Interface mutations in a minibinder against a Burkholderia DUF2280 protein

The target is a DUF2280 domain-containing protein from Burkholderia, possibly represented here by a single domain. Its site is a largely helical surface that mixes hydrophobic and charged side chains.

Target sequence: MAALPDTIKVYIVQSLACFDTISRTAKAVRDEFDVEVSPQQCERYDPTKRGGATLSKKYREIFECTREKFLTDTPASACRTERCACVRSTAPSRRRSGATTCR

Starting binder, 90 residues: SEERREEIFSRVEKKLISYGFSEKASKEVVKELKEYLKSEREPRERGGRAGKFWLLMLEILMKYKKIYNLKISDIDIYVAIPLIRLIFLQ

Backbone model:
């Protein structure tokens, strides 16, 4: 794959940092930017996955900052599913557990 | 409804200010965004026009960063875009 434009790389990184799926991200890149990206290639932009372990410092920083602010700014109704992304918890309500950062 | 849309844009303006845009720059950004949304569908659809909205937001934010000589890093601008889009999805 020829190097993706920087803006498309940032878009992919940010989509995954906001807990969008790899499939939807790849579809959006094709539909909106006319660029073909495989799910495996998209995984390279997720530093929490093995496929993304070598993500450069620039994009890693963008991912981390975006996720941190997303978790801070997520409204209560939306965050019930997205707060729990880190552990894939099956708990239906986080209120009863008084749990840590997992939501 | 027009009142709900105005609340959404007010929240966008406040969010921009929290990221370091001046009040004046934030109002200009919201004004251009309103113009875009008159001619395009709202960015509430997942995967539909998310990329075009993202590019438009990047263009607008960088434009007013330059016009008002704001000291906001490129990373901070990138980070703001998906959070602003989230306001419209709620």
């Amino acid at each position: 794959m020829a190097a993706l434009p920087d803006t498309i790389k940032v878009y992919i990184v940010q989509s995954l940092a906001c807990f969008d799926t790899i499939s939807r991200t790849a579809k959006a890149v094709r539909d909106e930017f006319d660029v073909e990206v495989s799910p495996q290639q998209c995984e390279r932009y997720d530093p929490t996955k093995r496929g993304g372990a070598t993500l450069s410092k620039k994009y890693r920083e963008i991912f981390e900052c975006t996720r941190e602010k997303f978790l801070t700014d997520t409204p209560a109704s939306a965050c019930r599913t997205e707060r729990c992304a880190c552990v894939r918890s099956t708990a239906p309500s986080r209120r009863r557990s008084g749990a840590t950062t997992c939501r | 409804s027009e009142e709900r849309r105005e609340e959404i844009f007010s929240r966008v303006e406040k969010k921009l200010i929290s990221y370091g845009f001046s009040e004046k720059a934030s109002k200009e950004v919201v004004k251009e965004l309103k113009e875009y949304l008159k001619s395009e569908r709202e960015p509430r659809e997942r995967g539909g026009r998310a990329g075009k909205f993202w590019l438009l937001m990047l263009e607008i934010l960088m434009k007013y960063k330059k016009i008002y000589n704001l000291k906001i890093s490129d990373i901070d601008i990138y980070v703001a875009i998906p959070l602003i889009r989230l306001i419209f999805l709620q």

All structures and binding effects described here are predicted by computation, not measured.

At the start, binder helix 3 sets Trp54 against target Thr7, Val10 and Tyr11. Helix 4 lays Ile75, Tyr78, Val79, Pro82, Leu83 and Leu86 along the neighbouring surface, while helix 1 reaches target Asp73. Each round mutates the best binder so far, the incumbent, and only an improvement is carried forward.

Round 1 changes tyrosine 78 to serine and valine 79 to tyrosine, and is predicted to be harmful. Binder Tyr78 originally rests on target Val10 and Ile62, and Val79 on target Cys65, Thr66 and Lys69. The variant cannot be placed reliably, so lost packing at 78 and crowding at 79 are only possible explanations.

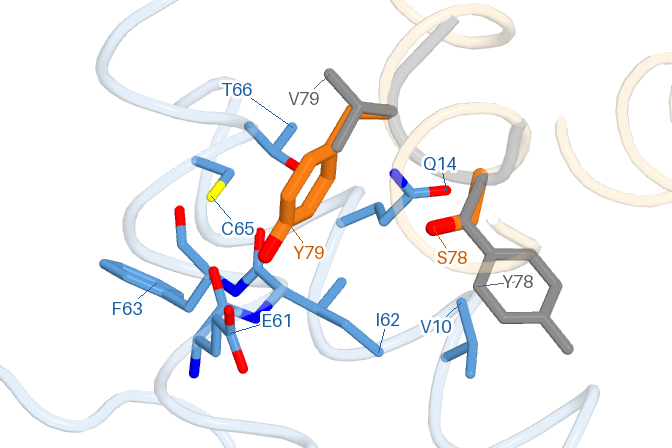
Tyrosine 78 to serine and valine 79 to tyrosine, overlaid on the earlier pose near target Val10, Ile62 and Cys65, with old side chains gray, new ones orange and target residues blue. Only one of the repeated predictions is pictured each time, with dashes for its possible hydrogen bonds; a bond that most other predictions lack is treated as absent in the text.

In round 2, lysine 15 to histidine with arginine 46 to aspartate is predicted to be harmless, leaving the incumbent in place. Target Asp73 loses its salt bridge to binder Lys15 and its hydrogen bond to binder Tyr19, while loop position 46 has no stable contact either way. These polar links appear dispensable.

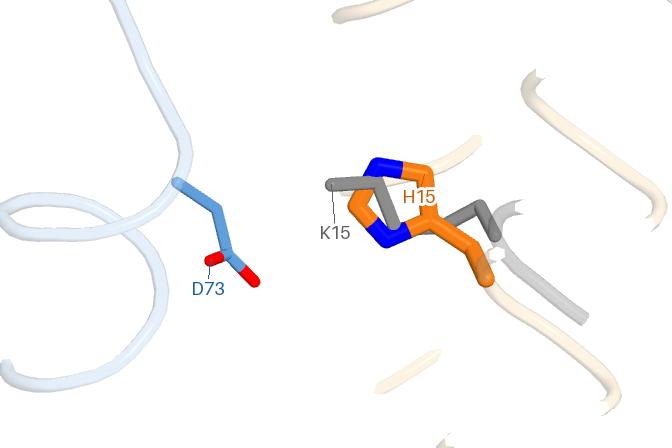
Lysine 15 to histidine beside target Asp73.

Round 3 pairs lysine 15 to arginine with leucine 58 to isoleucine, a combination predicted to be harmful. Arginine keeps the charge that pairs with target Asp73, and binder Leu58 only grazes target Thr7, yet no dependable pose emerges. The contacts do not explain this result.

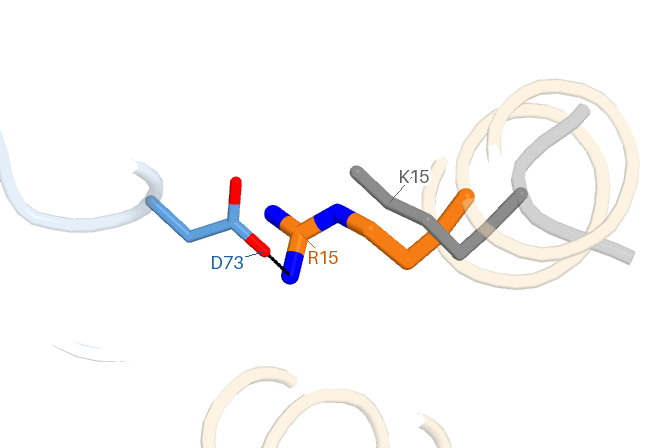
Lysine 15 to arginine beside target Asp73.

Glycine 47 to lysine and leucine 83 to tryptophan, in round 4, are predicted to be harmful. Binder Gly47 lies in a loop without lasting target contact, whereas Leu83 leans on target Lys69 and Phe70. The new pose is uncertain; the indole may be too bulky, or the loop may need glycine's flexibility.

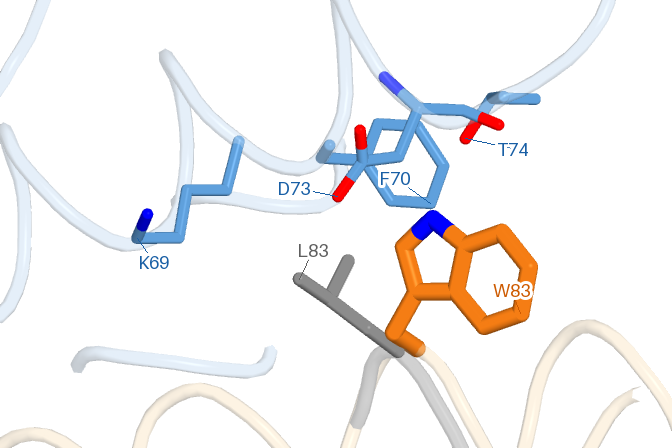
Leucine 83 to tryptophan near target Lys69, Phe70 and Asp73.

Round 5 changes valine 79 to isoleucine and alanine 80 to leucine, and is predicted to be very helpful. Binder Ile79 still meets target Cys65 and Lys69, though no longer Thr66, and binder Trp54 gains target Phe33. Leu80 makes no persistent target contact. The larger hydrophobic side chains may seat helix 4 better, but neither can be credited alone. Both enter the incumbent.

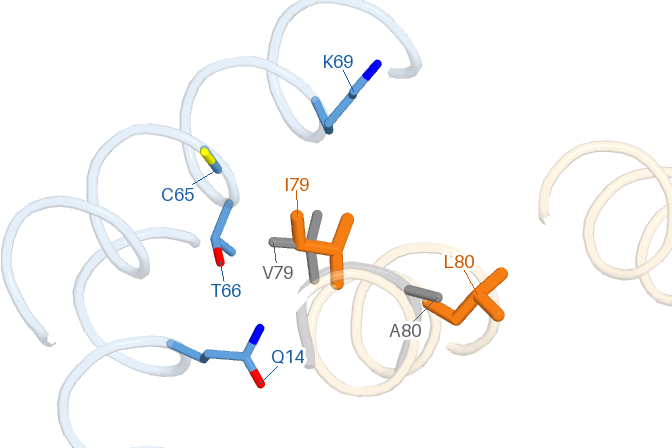
Valine 79 to isoleucine and alanine 80 to leucine near target Cys65, Thr66 and Lys69.

In round 6, tryptophan 54 to phenylalanine with aspartate 74 to glutamate is predicted to be harmful. Binder Phe54 keeps target Thr7, Val10 and Tyr11, but loses Phe33 and, lacking the indole nitrogen, the hydrogen bond to Gln14. Binder Glu74 finds no steady partner, so those losses may go uncompensated in this pose.

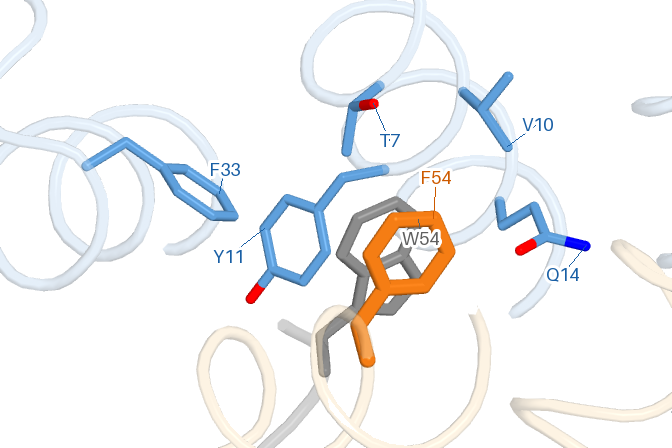
Tryptophan 54 to phenylalanine among target Thr7, Val10, Tyr11, Gln14 and Phe33.

Round 7 combines alanine 50 to glycine, tryptophan 54 to phenylalanine and proline 82 to phenylalanine, and is predicted to be very harmful. The binder shifts, with Phe82 against target Tyr11 and Ser15 as well as proline's former partners, Gln14 and Cys18. Binder position 54 loses target Val10 and Gln14, and binder Leu83 loses target Lys69. The new ring may be displacing useful packing.

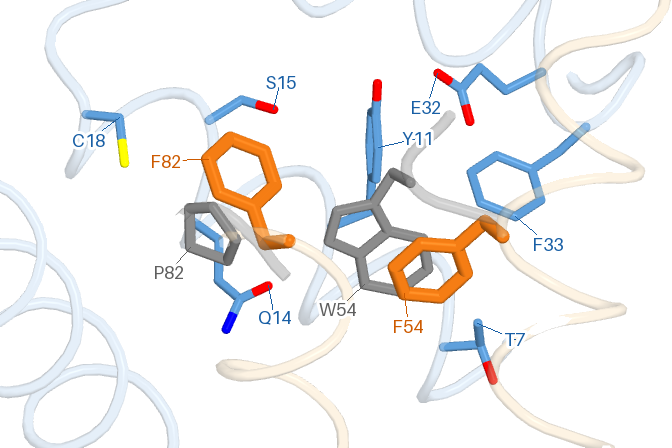
Tryptophan 54 and proline 82, each to phenylalanine, near target Tyr11, Gln14, Ser15 and Cys18.

Round 8 introduces glutamate 35 to lysine, aspartate 74 to glutamate and proline 82 to phenylalanine, together predicted to be harmful. Binder Phe82 now lies against target Cys18, Thr66, Lys69 and Phe70. Binder Glu74 pairs with target Lys58 but approaches the like-charged Asp6, and binder Lys35 has no stable partner. Losses elsewhere, including binder Trp54 on target Phe33 and binder Lys52 on target Glu32, may outweigh the gains.

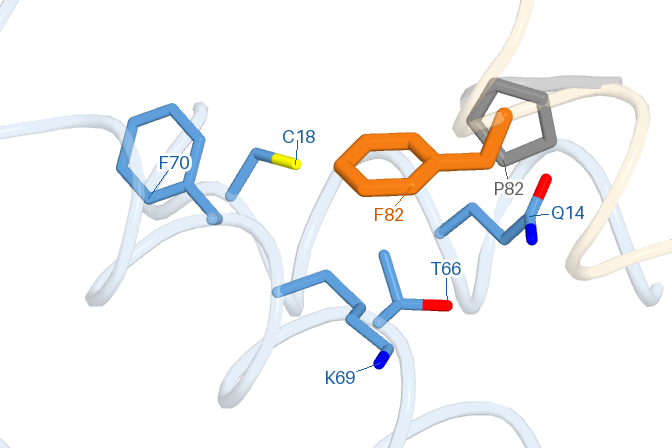
Proline 82 to phenylalanine near target Cys18, Thr66 and Phe70, with the old binder overlaid on the new pose.

Arginine 46 to aspartate and leucine 83 to tyrosine, in round 9, are predicted to be very harmful. The incumbent's Leu83 touches target Lys69 and Asp73, its Arg46 brushes target Cys18, and the variant has no reliable pose. Since Asp46 is tolerated in round 2, suspicion falls on the aromatic ring at 83.

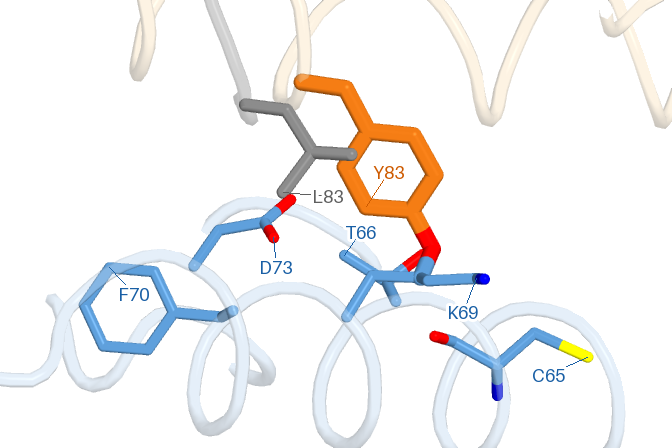
Leucine 83 to tyrosine near target Lys69, Phe70 and Asp73.

Round 10 changes tryptophan 54 to phenylalanine, leucine 70 to glutamate and proline 82 to phenylalanine, and is predicted to be helpful. In a shifted pose, binder Phe82 settles among target Cys18, Thr66, Lys69 and Phe70, while binder Phe54 retains target Thr7 and Val10. The smaller ring at 54 may accommodate this placement. However, round 7 has both phenylalanines too, so the loops may matter, although binder Glu70 has no steady target contact. All three mutations are kept.

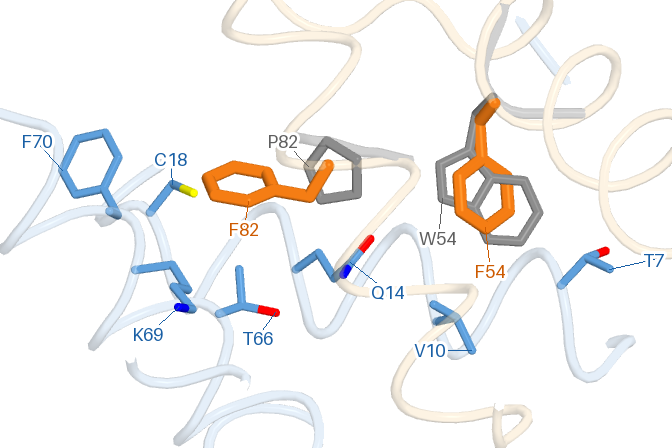
Tryptophan 54 and proline 82, each to phenylalanine, near target Val10, Cys18 and Phe70, with the old binder overlaid on the new pose.

In round 11, aspartate 74 to glutamate alone is predicted to be helpful and joins the incumbent. The extra methylene apparently lets the carboxylate reach target Lys58, forming a salt bridge despite nearby target Asp6. Rounds 6 and 8 suggest that accompanying mutations can prevent or outweigh this benefit.

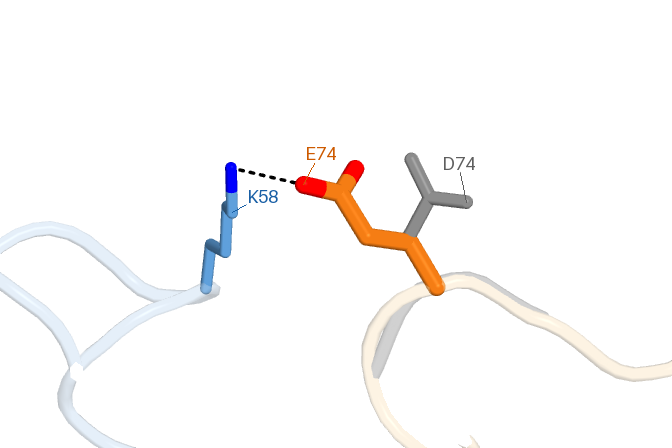
Aspartate 74 to glutamate beside target Lys58.

Round 12 brings tyrosine 19 to tryptophan, arginine 49 to lysine and phenylalanine 82 to glutamine, a set predicted to be very harmful. Binder Gln82 trades the ring's packing for a hydrogen bond to target Ser15. The pose moves, binder position 19 leaves target Arg103 for Lys69 and Asp73, and binder Phe54 lifts off target Thr7 and Val10. Binder Lys49 has no lasting contact. New polar links seem a poor substitute for the lost packing.

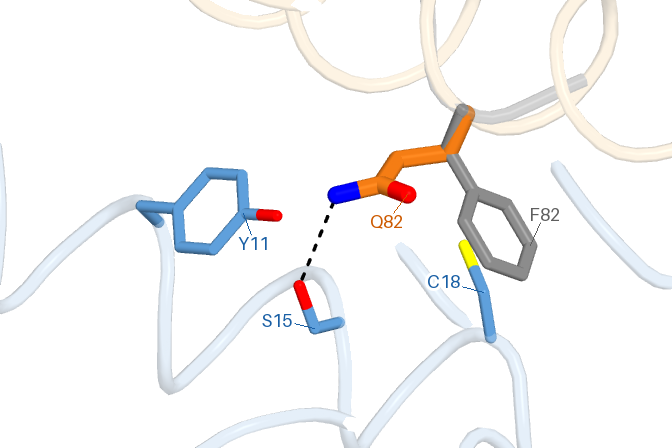
Phenylalanine 82 to glutamine near target Tyr11, Ser15 and Cys18, with the old binder overlaid on the new pose.

Tyrosine 19 to glutamine and leucine 86 to histidine, in round 13, are predicted to be very harmful. Target Arg103 loses its packing and hydrogen bond with binder Tyr19, and its salt bridge with binder Asp76. Binder position 86 gives up target Thr74 and only skims Phe70. Either polar replacement could be responsible.

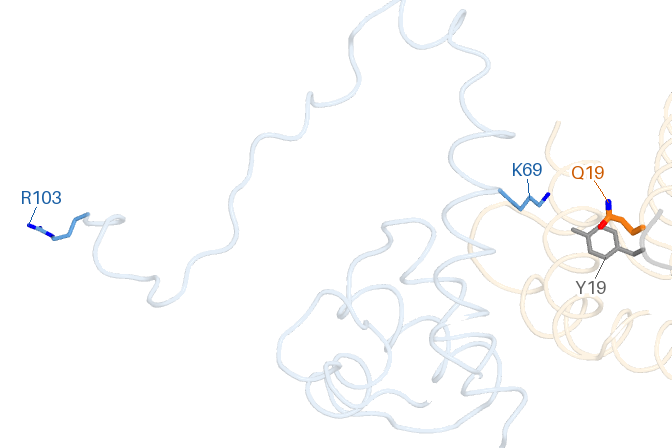
Tyrosine 19 to glutamine near target Lys69 and Arg103.

Round 14 changes tyrosine 19 to serine and tyrosine 78 to lysine, and is predicted to be very harmful. No trustworthy pose remains. Removing the ring from target Arg103 and bringing a charge toward the hydrophobic target Val10 and Ile62 are both plausible causes.

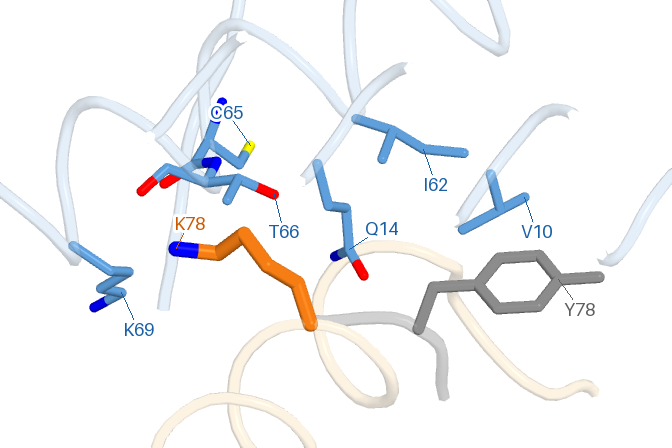
Tyrosine 78 to lysine, overlaid on the earlier pose near target Val10, Gln14 and Ile62.

In round 15, serine 18 to glutamate, lysine 24 to glutamate and isoleucine 79 to leucine are predicted to be harmful. Binder Leu79 meets target Cys65 and Thr66 just as isoleucine does, position 18 still grazes target Arg103, and position 24 stays unengaged. These contacts leave the decline unexplained.

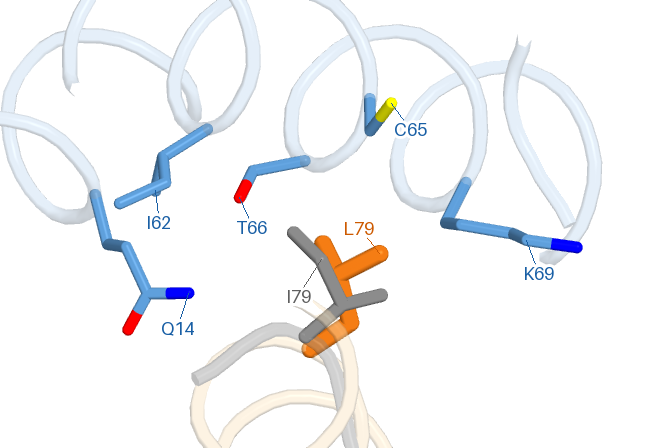
Isoleucine 79 to leucine near target Cys65, Thr66 and Lys69.

Round 16 combines leucine 55 to valine, glutamate 74 to tryptophan and isoleucine 79 to methionine, and is predicted to be very harmful. The variant's placement is uncertain. Tryptophan cannot form the salt bridge to target Lys58, valine may fall short of target Phe33, and flexible methionine may fit target Cys65 and Thr66 less well.

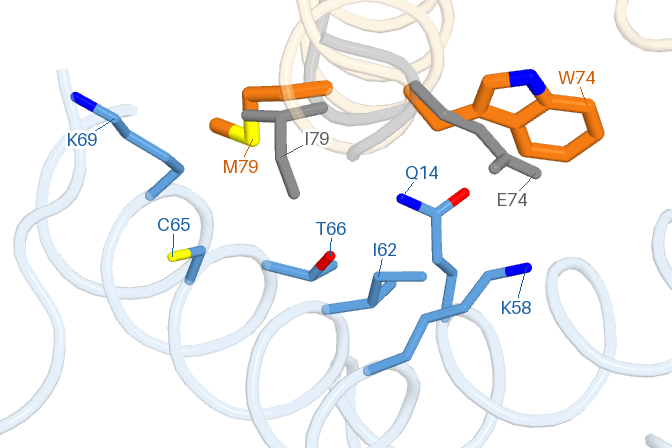
Isoleucine 79 to methionine and glutamate 74 to tryptophan, overlaid on the earlier pose near target Lys58, Cys65 and Thr66.

Round 17 returns glutamate 74 to aspartate and phenylalanine 82 to proline, which is predicted to be very harmful. The bridge to target Lys58 disappears, and proline touches target Gln14 and Cys18 without reaching Thr66, Lys69 or Phe70. The loss exceeds the gain in round 11, suggesting that binder Phe82 contributes in its own right.

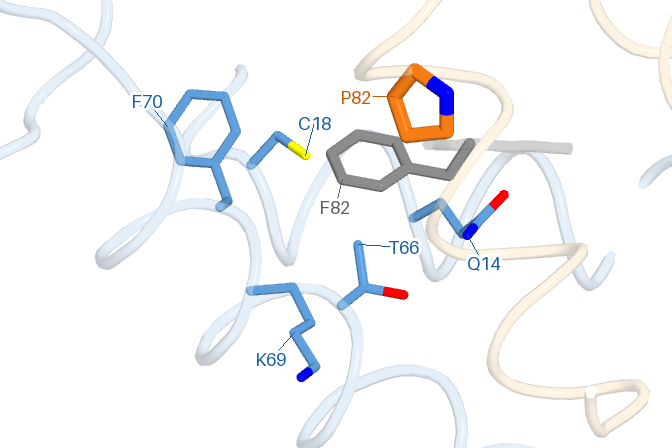
Phenylalanine 82 to proline among target Gln14, Cys18, Thr66, Lys69 and Phe70.

In round 18, alanine 50 to glycine with asparagine 69 to glycine is predicted to be helpful, and both are kept. Binder position 50 still only brushes target Tyr11 and Glu32, and position 69 has no stable contact. Binder Arg49, however, gains a salt bridge to target Asp20, a backbone hydrogen bond with target Tyr11 and packing against target Ala28. Added loop freedom may let the arginine settle, although the two glycines are not tested separately and Gly50 also occurs in the unfavorable round 7.

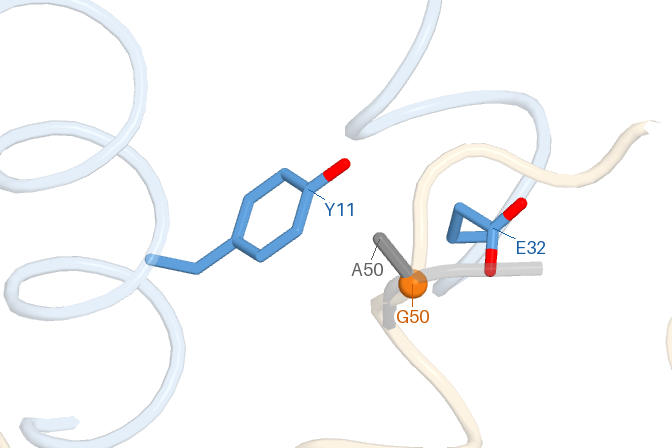
Alanine 50 to glycine near target Tyr11 and Glu32.

The round 18 design is the best overall and is predicted to be far better than the start. It carries Gly50, Phe54, Gly69, Glu70, Glu74, Ile79, Leu80 and Phe82.

Final sequence: SEERREEIFSRVEKKLISYGFSEKASKEVVKELKEYLKSEREPRERGGRGGKFFLLMLEILMKYKKIYGEKISEIDIYILIFLIRLIFLQ

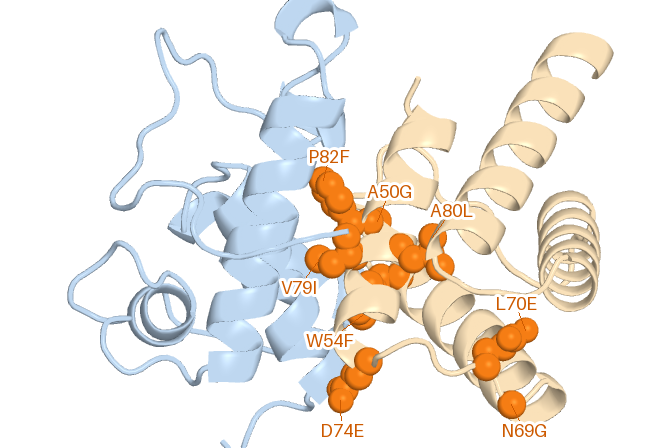
The final complex, with the target pale blue, the binder pale orange and side chains that differ from the start as orange spheres.

The predictions favor a hydrophobic face on binder helix 4: Ile75 against target Glu61 and Ile62, an aromatic Tyr78 on target Val10 and Ile62, a branched Ile79 on target Cys65 and Thr66 with Leu80 beside it, and Phe82 among target Cys18, Thr66, Lys69 and Phe70. Binder Phe54 and Leu55 extend this packing to target Thr7, Val10 and Phe33. At the edges, they favor a glutamate at 74 for target Lys58, Tyr19 and Asp76 for target Arg103, and a flexible loop presenting Arg49 to target Asp20.

They disfavor small or charged replacements at 78, aromatic rings at 83, glutamine or proline at 82 once phenylalanine is seated, and replacement of Tyr19. These cautions all come from combined mutations, and the same side chain can fare differently when its neighbours or the pose change.